The target was an archaeal transcription regulator PadR N-terminal domain-containing protein.

Target sequence: MFVAMFVDIEHPHEHYKPYHHHPHHKDVEPPPLPPIRGLLSLAILCLIKQKPTYGSQVYQDLKEKFGLAAPRPLIYTLLRRLEKGGLVTSTWEIPESGPARRVYRITEEGLDILKDAAVKLREIIPLIEKIIKAIEEN

Starting antibody Fv, with heavy (HC) and light (LC) chains each numbered sequentially: VH: QVQLVQSGAEVKKPGASVKVSCKASGYIFIDFIIHWVRQAPGQGLEWMGRILPLPGITKYAPRLQDRVTMTRDTSTSTVYMELSSLRSEDTAVYYCARQERSSILYWGQGTTVTVSS VL: DVVMTQSPLSLPVTLGQPASISCKSSQSLLSIKDYTLLNWFQQRPGQSPRRLIYEASKRSSGVPDRFSGSGSGTDFTLKISRVEAEDVGVYYCMQSLVSPKTFGQGTRLEIK

Backbone model:
Amino acid sequence: MFVAMFVDIEHPHEHYKPYHHHPHHKDVEPPPLPPIRGLLSLAILCLIKQKPTYGSQVYQDLKEKFGLAAPRPLIYTLLRRLEKGGLVTSTWEIPESGPARRVYRITEEGLDILKDAAVKLREIIPLIEKIIKAIEEN
Amino acid sequence: QVQLVQSGAEVKKPGASVKVSCKASGYIFIDFIIHWVRQAPGQGLEWMGRILPLPGITKYAPRLQDRVTMTRDTSTSTVYMELSSLRSEDTAVYYCARQERSSILYWGQGTTVTVSS
Amino acid sequence: DVVMTQSPLSLPVTLGQPASISCKSSQSLLSIKDYTLLNWFQQRPGQSPRRLIYEASKRSSGVPDRFSGSGSGTDFTLKISRVEAEDVGVYYCMQSLVSPKTFGQGTRLEIK
């Protein structure tokens, strides 16, 4: 159960080496993503919770606030999935100058998911510490 | 196309447990909330809880939270709902359902669970 | 819990005539992001529920335009402009603002 949380991460539409290939003929089979894909989605939700934001800002803030470097195509894919799943919503905003941009805002369900996620993550920390200790004892 | 296929009907005695499965296909399983909703014979719909499969984040209806457990197996794109300490009033059709945007859109076919002595 | 109250609970209708179903919530369903988290489902005999309307007034893909939703706050209405034979079934409203998500009691629509 815990391992599935961090290992089975779905890939965007790109062709590259995955651990988790699903037999779907229409789309590029999603590769297994690094175990942090679930954490990446939660981090994006945290950023959007703090303020409405757009994709390029998410990319920057992930690096600055979480130390997470993810490809831009993956971030946009995750944003689309979060919106389709109801955890965020977006609107096009037309600034006084410059191009229209898509601004993301967290939904009530997204806020509820974040609250429950904090409880779940707190339960995992002791397990990670036990694994680290076991590795280091040799 | 999105499909949710549930396990078959079950007959149980009071005090037992039941575990209903819901296999998802036609979409990216790990990023979408799955709800469980039940319907007693001749009655309306009761929300039981939901799970976001990755990272496995659950919330349960307070009336059921002591007896219900929702899990998933991402390798098979399957969610599970287990209800313990069954009572006759747990006799119902149990649905899994996937959220799309702000509400449930796709429903499984339902699993009849009958609790009788 | 948010209580959802439907009326009528039984709705016999003549083919081709309009039908209207009321749903009232015990608290406002307006989210802090200014959308209304009220949904309508249809359950035909022997079938799983099917979403008709979400966010009070948005029709799901593939739902005929004779179905419409309206209302805000605590008072909501589902309308069918001209009832057809395939519309027989039970209709439920559902709030998705807070957990636990809750449904109305259902309205059974029948053809006279």

All structures and binding effects described here were computed, not measured, and may be mistaken.

The first design carried HC D31->F in CDR-H1, where the aspartate lay against target R81 and formed a salt bridge with it. The prediction was a large regression from the starting design, which remained the working design. The variant could not be placed reliably on the target, so its contacts were unknown. A phenyl ring cannot replace the negative charge of a carboxylate, and the loss of that pairing was a plausible cause.

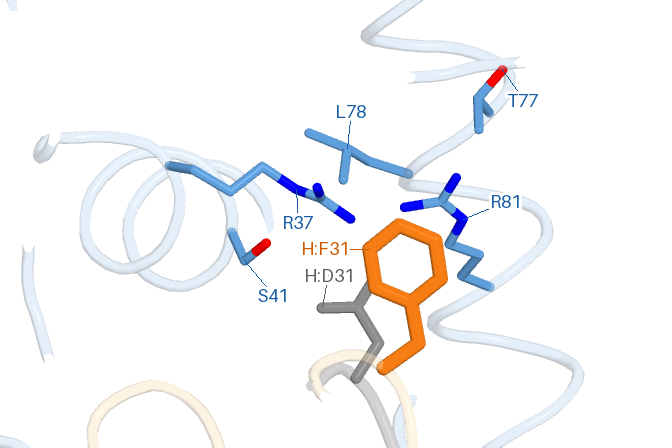
HC D31->F laid onto the earlier pose near target R37 and R81, with the old side chain gray, the new one orange and target residues blue. The close-ups each come from a single predicted structure, whose polar contacts are dashed; some don't hold up in repeat predictions, and the text doesn't count them.

HC R101->G changed a CDR-H3 residue that rested on target K84 and shared a backbone-to-backbone hydrogen bond with it. With glycine in the sequence, predicted affinity was about the same, and the substitution was not kept. The backbone bond survived, although the pose shifted and HC Q99 lost its hydrogen bond to the backbone of target G85. The arginine side chain apparently contributed little.

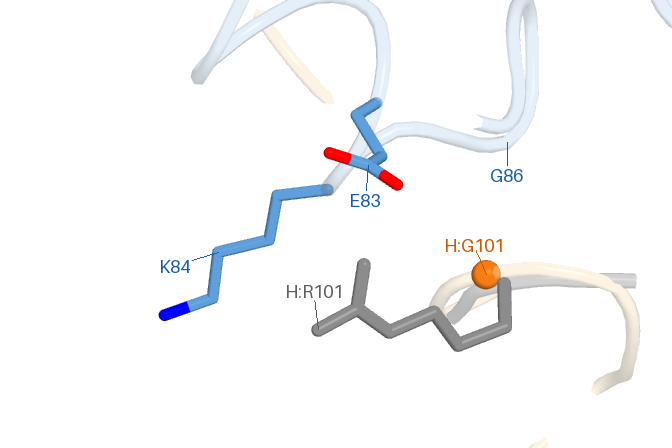
HC R101->G beside target E83, K84 and G86.

In CDR-L1, LC K33->N replaced a lysine that only grazed target I106. The substitution was predicted to be strongly beneficial for binding, and it entered the working design. The asparagine settled against target T89 and hydrogen-bonded to the backbone of I106, while the pose shifted and HC R50 lost its salt bridge to target E109. A short amide probably suited the backbone of this strand better than a long, flexible cation.

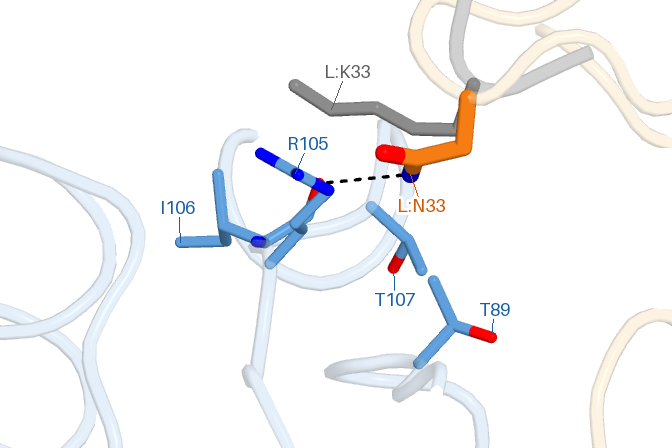
LC K33->N with target T89, R105, I106 and T107.

HC L54->Y put an aromatic ring in CDR-H2, where leucine had contacted target G38. The computed result was no real change from the working design, so leucine stayed. In a shifted pose, tyrosine retained G38 and also reached P34 and P35 in a target loop. Aromatic rings often pair well with proline, but these added contacts brought no evident benefit.

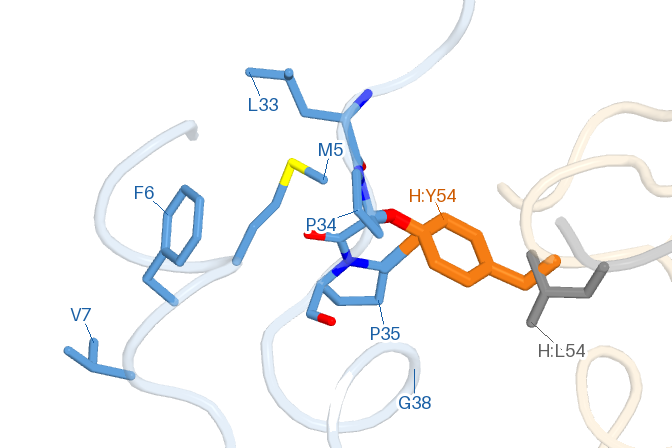
HC L54->Y among target residues including P34, P35 and G38.

The next design combined HC E100->W/LC S31->Y. The glutamate had lain against target K84, and the serine had made only glancing contact with target E108. Once both aromatics were present, expected affinity was lower, and the pair was dropped. The binder took a different pose, with the tryptophan scarcely reaching K84 and the tyrosine meeting target R105 and hydrogen-bonding to the I106 backbone. The added bulk may have been incompatible with the earlier arrangement, though neither substitution could be blamed alone.

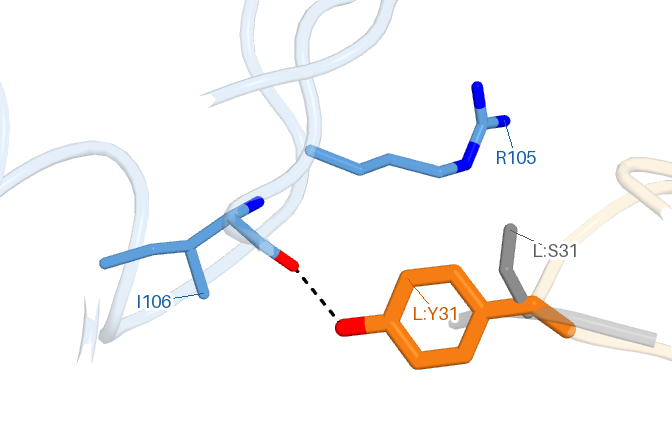
LC S31->Y near target R105 and I106, with the old binder laid onto the new pose.

HC T58->H altered a CDR-H2 residue that just brushed target D116. Relative to the working design, it was predicted to be neutral for binding and was set aside. Histidine made the same marginal contact, suggesting that this side chain had little part in recognition.

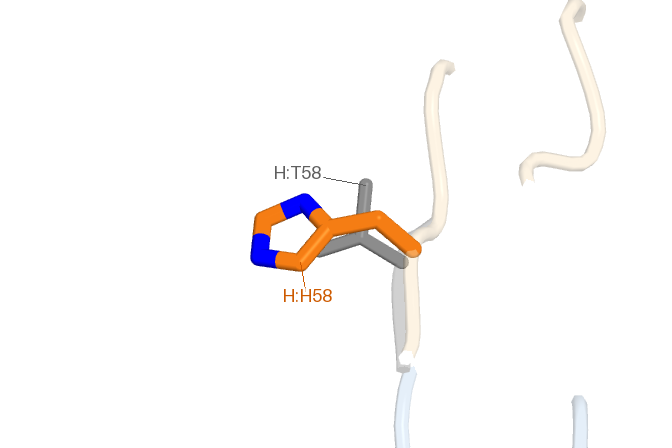
HC T58->H, with no target residue close enough to be drawn.

HC L52->M/LC I32->N changed two aliphatic residues. The leucine had contacted target I113, while the isoleucine had lain against target I106 and E108 and hydrogen-bonded to E108 through its own backbone. The pair was modelled as a regression and was not retained. Methionine still met I113, but asparagine kept only the backbone bond, and in the shifted pose LC Y35 lost its hydrogen bond to target T89. Reduced light-chain packing was a plausible explanation, although the two substitutions were not separated.

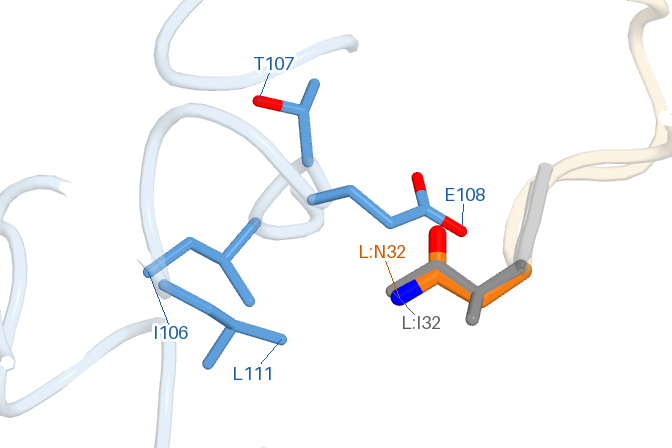
LC I32->N with target I106, T107, E108 and L111.

HC P55->V replaced a CDR-H2 proline that rested on target F6. With valine in place, predicted affinity was higher, and this became the working design. The pose shifted, the valine lay against target G38, and HC Q99 gained a hydrogen bond to target E109. Glycine leaves a helix surface open to close approach, which a compact branched side chain may have exploited. Releasing the backbone from the proline ring could also have helped.

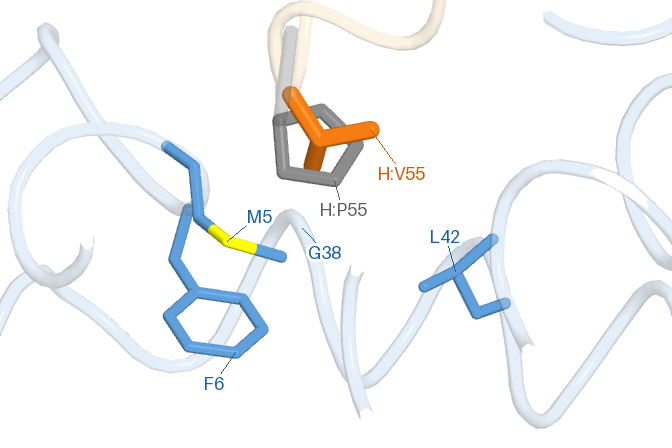
HC P55->V near target M5, F6, G38 and L42.

HC D31->G/R101->G removed both the aspartate paired with target R81 and the arginine lying on target K84. The combination was predicted to be detrimental to binding, and the working design stood. HC G31 lost the salt bridge and only skimmed target R81 and G85. HC G101 kept the backbone bond to K84, against which HC E100 now packed. Because HC R101->G alone had been neutral in an earlier background, the missing aspartate was the likelier cause.

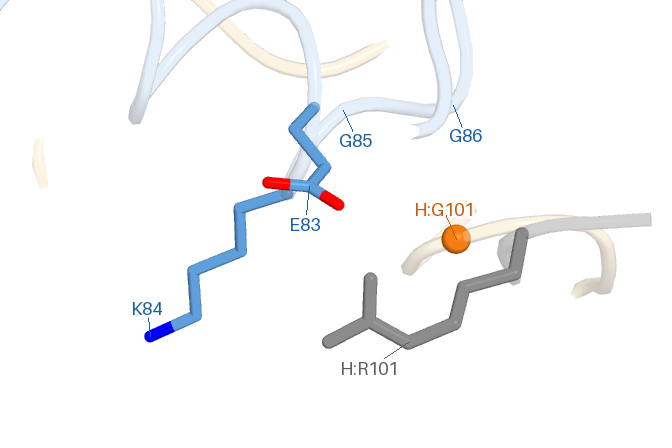
HC R101->G beside target E83, K84, G85 and G86.

HC R101->P returned to the same arginine, with its packing and backbone bond at target K84. The prediction showed essentially no change, and arginine was retained. Proline, which has no backbone NH, lost the hydrogen bond but fitted against target K84 and G86. HC Q99 meanwhile exchanged its hydrogen bond to target E109 for simple packing. Either the new contacts compensated or the lost bonds were worth little.

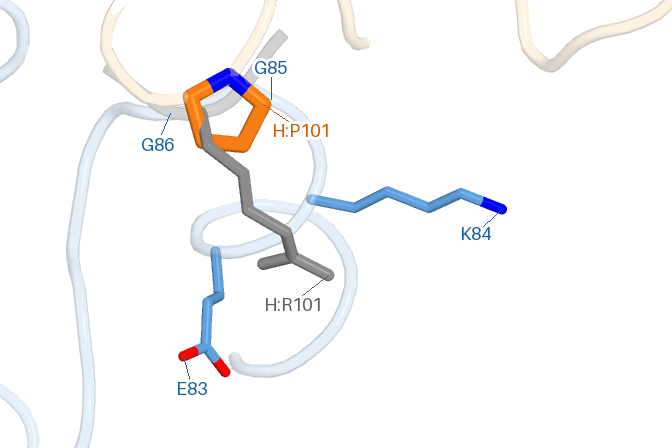
HC R101->P with target E83 through G86.

HC L54->V/S102->Q shortened the leucine on target G38 and lengthened a CDR-H3 serine that had no consistent target contact. Once both were in the sequence, computed affinity was higher, and both joined the working design. Valine still contacted G38, and glutamine reached target T107. As the pose shifted, HC I30 met target R37, HC D31 gained a salt bridge to that arginine, and HC R50 recovered its bridge to target E109. HC I57 ceased to pack against target I113, as did HC K59 against target D116. The benefit may have come from this broader reseating and could not be assigned to either substitution.

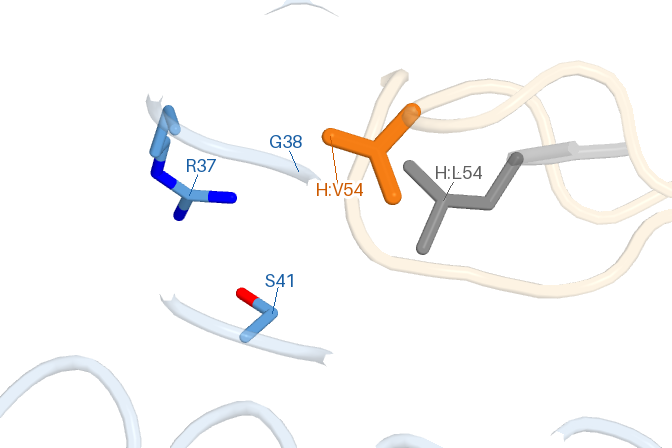
HC L54->V near target R37, G38 and S41.

In CDR-L3, LC L97->K introduced a positive charge where leucine had leaned on target E108. It was expected to be neutral for binding and was not carried forward. Lysine lay against E108 without forming a salt bridge, so its methylene groups probably just stood in for the leucine.

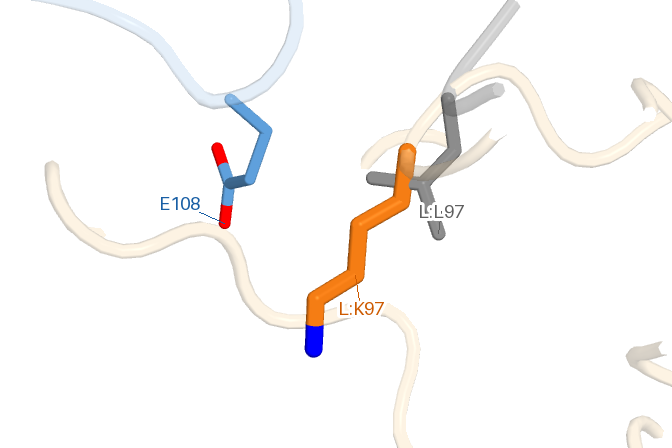
LC L97->K beside target E108.

HC K59->R/LC Y35->I changed a lysine that formed salt bridges with target D112 and D116, and a tyrosine that both contacted and hydrogen-bonded to target T89. The modelled outcome was level with the working design, and neither was kept. Arginine preserved both bridges and added packing on D116, but approached the like charge of target K115. Isoleucine hardly reached T89. Elsewhere, HC I57 regained target I113 and HC Q99 bonded to the target G85 backbone, while HC R50 lost its bridge to target D112. Gains and losses may have cancelled.

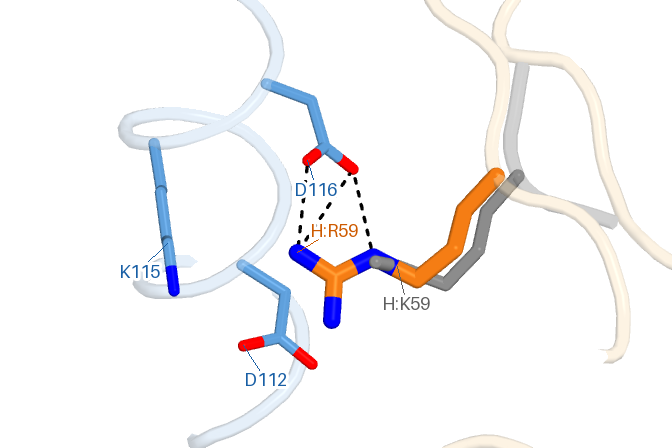
HC K59->R with target D112, K115 and D116.

HC I57->N/LC L97->V replaced an isoleucine lying along target D116, A117 and K120, together with the leucine on target E108. With both in place, predicted affinity was about unchanged, and the working design stood. Asparagine retained D116 and A117 and hydrogen-bonded to the target I113 backbone, whereas valine nearly lost E108. HC V55 moved from target G38 to A117 and K120, and LC N33 gained a hydrogen bond to target T89. HC I30 and HC D31 lost their packing on target R37 and R81, respectively. One set of contacts seemed to have been traded for another of similar value.

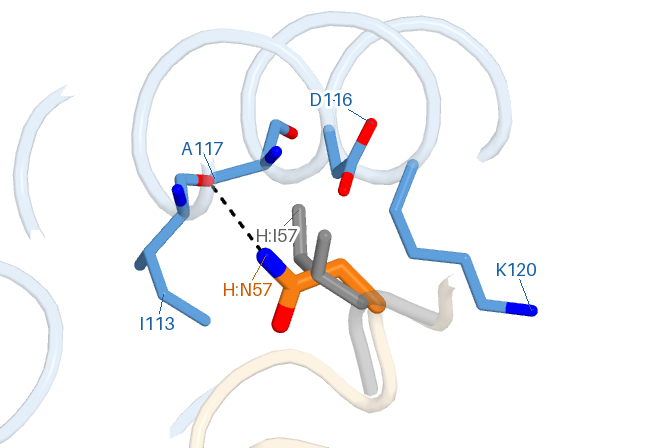
HC I57->N near target I113, D116, A117 and K120, with the old binder laid onto the new pose.

HC Q99->K placed a charge where glutamine had hydrogen-bonded to target E109. Relative to the working design, it was computed to be detrimental to binding and was rejected. Lysine formed a salt bridge with E109 and also lay against target G85 and G86. However, the pose shifted, and packing was lost between HC V54 and target G38 and between LC N33 and target R105. Accommodating the new ion pair probably cost more than it returned.

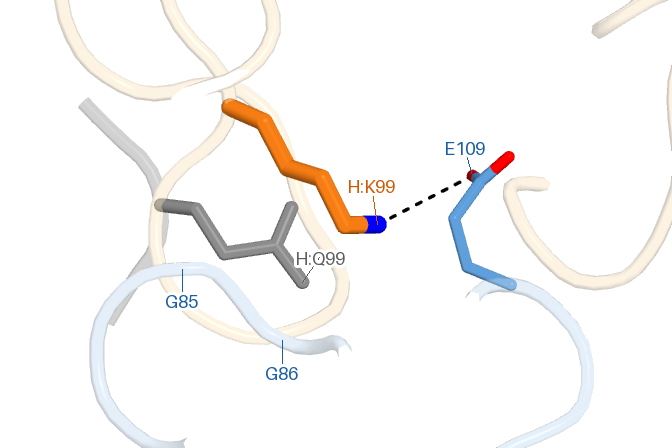
HC Q99->K with target G85, G86 and E109.

LC Y35->W enlarged the aromatic residue that lay on target T89 and hydrogen-bonded to it. The prediction was no appreciable change, and tyrosine stayed. Tryptophan lost the bond and made only faint contact with T89, while LC I32 gained packing on target I106. As with isoleucine at this position, the tyrosine's contacts appeared dispensable or readily offset.

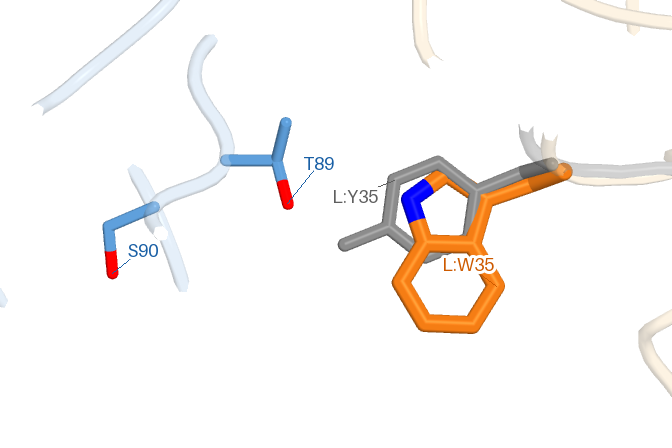
LC Y35->W beside target T89 and S90.

The best design overall carried HC L54->V/P55->V/S102->Q and LC K33->N. It was predicted to bind far better than the starting design, with a confidently modelled interface.

Its sequence was: VH: QVQLVQSGAEVKKPGASVKVSCKASGYIFIDFIIHWVRQAPGQGLEWMGRILPVVGITKYAPRLQDRVTMTRDTSTSTVYMELSSLRSEDTAVYYCARQERQSILYWGQGTTVTVSS VL: DVVMTQSPLSLPVTLGQPASISCKSSQSLLSINDYTLLNWFQQRPGQSPRRLIYEASKRSSGVPDRFSGSGSGTDFTLKISRVEAEDVGVYYCMQSLVSPKTFGQGTRLEIK

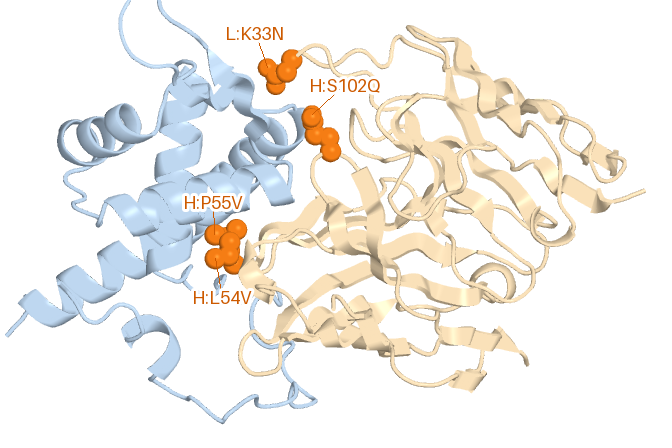
The whole final complex, with the target pale blue, the binder pale orange and side chains that differ from the start as orange spheres.

Taken together, the predictions favored a binder that complemented two oppositely charged regions of the target. Aspartate at HC 31 paired with target R37 and R81, and both designs lacking it fared worse. HC R50, HC K59 and LC K101 supplied positive charge to the acidic helix bearing target E109, D112 and D116, although removing those charges was never tested. HC I33 and HC L52 covered the hydrophobic target I113 in the same helix.

Around these contacts, the predictions favored modest side chains that fitted closely. The clearest preferences were asparagine at LC 33, bonded to the target I106 backbone, and valine at HC 55, against target G38 and L42. Valine at HC 54 and glutamine at HC 102 were favored as a pair. HC 58, HC 101, LC 35 and LC 97 tolerated the replacements tried without gain. The changes to avoid were loss of the HC 31 carboxylate, lysine at HC 99, and the combinations HC E100->W/LC S31->Y and HC L52->M/LC I32->N.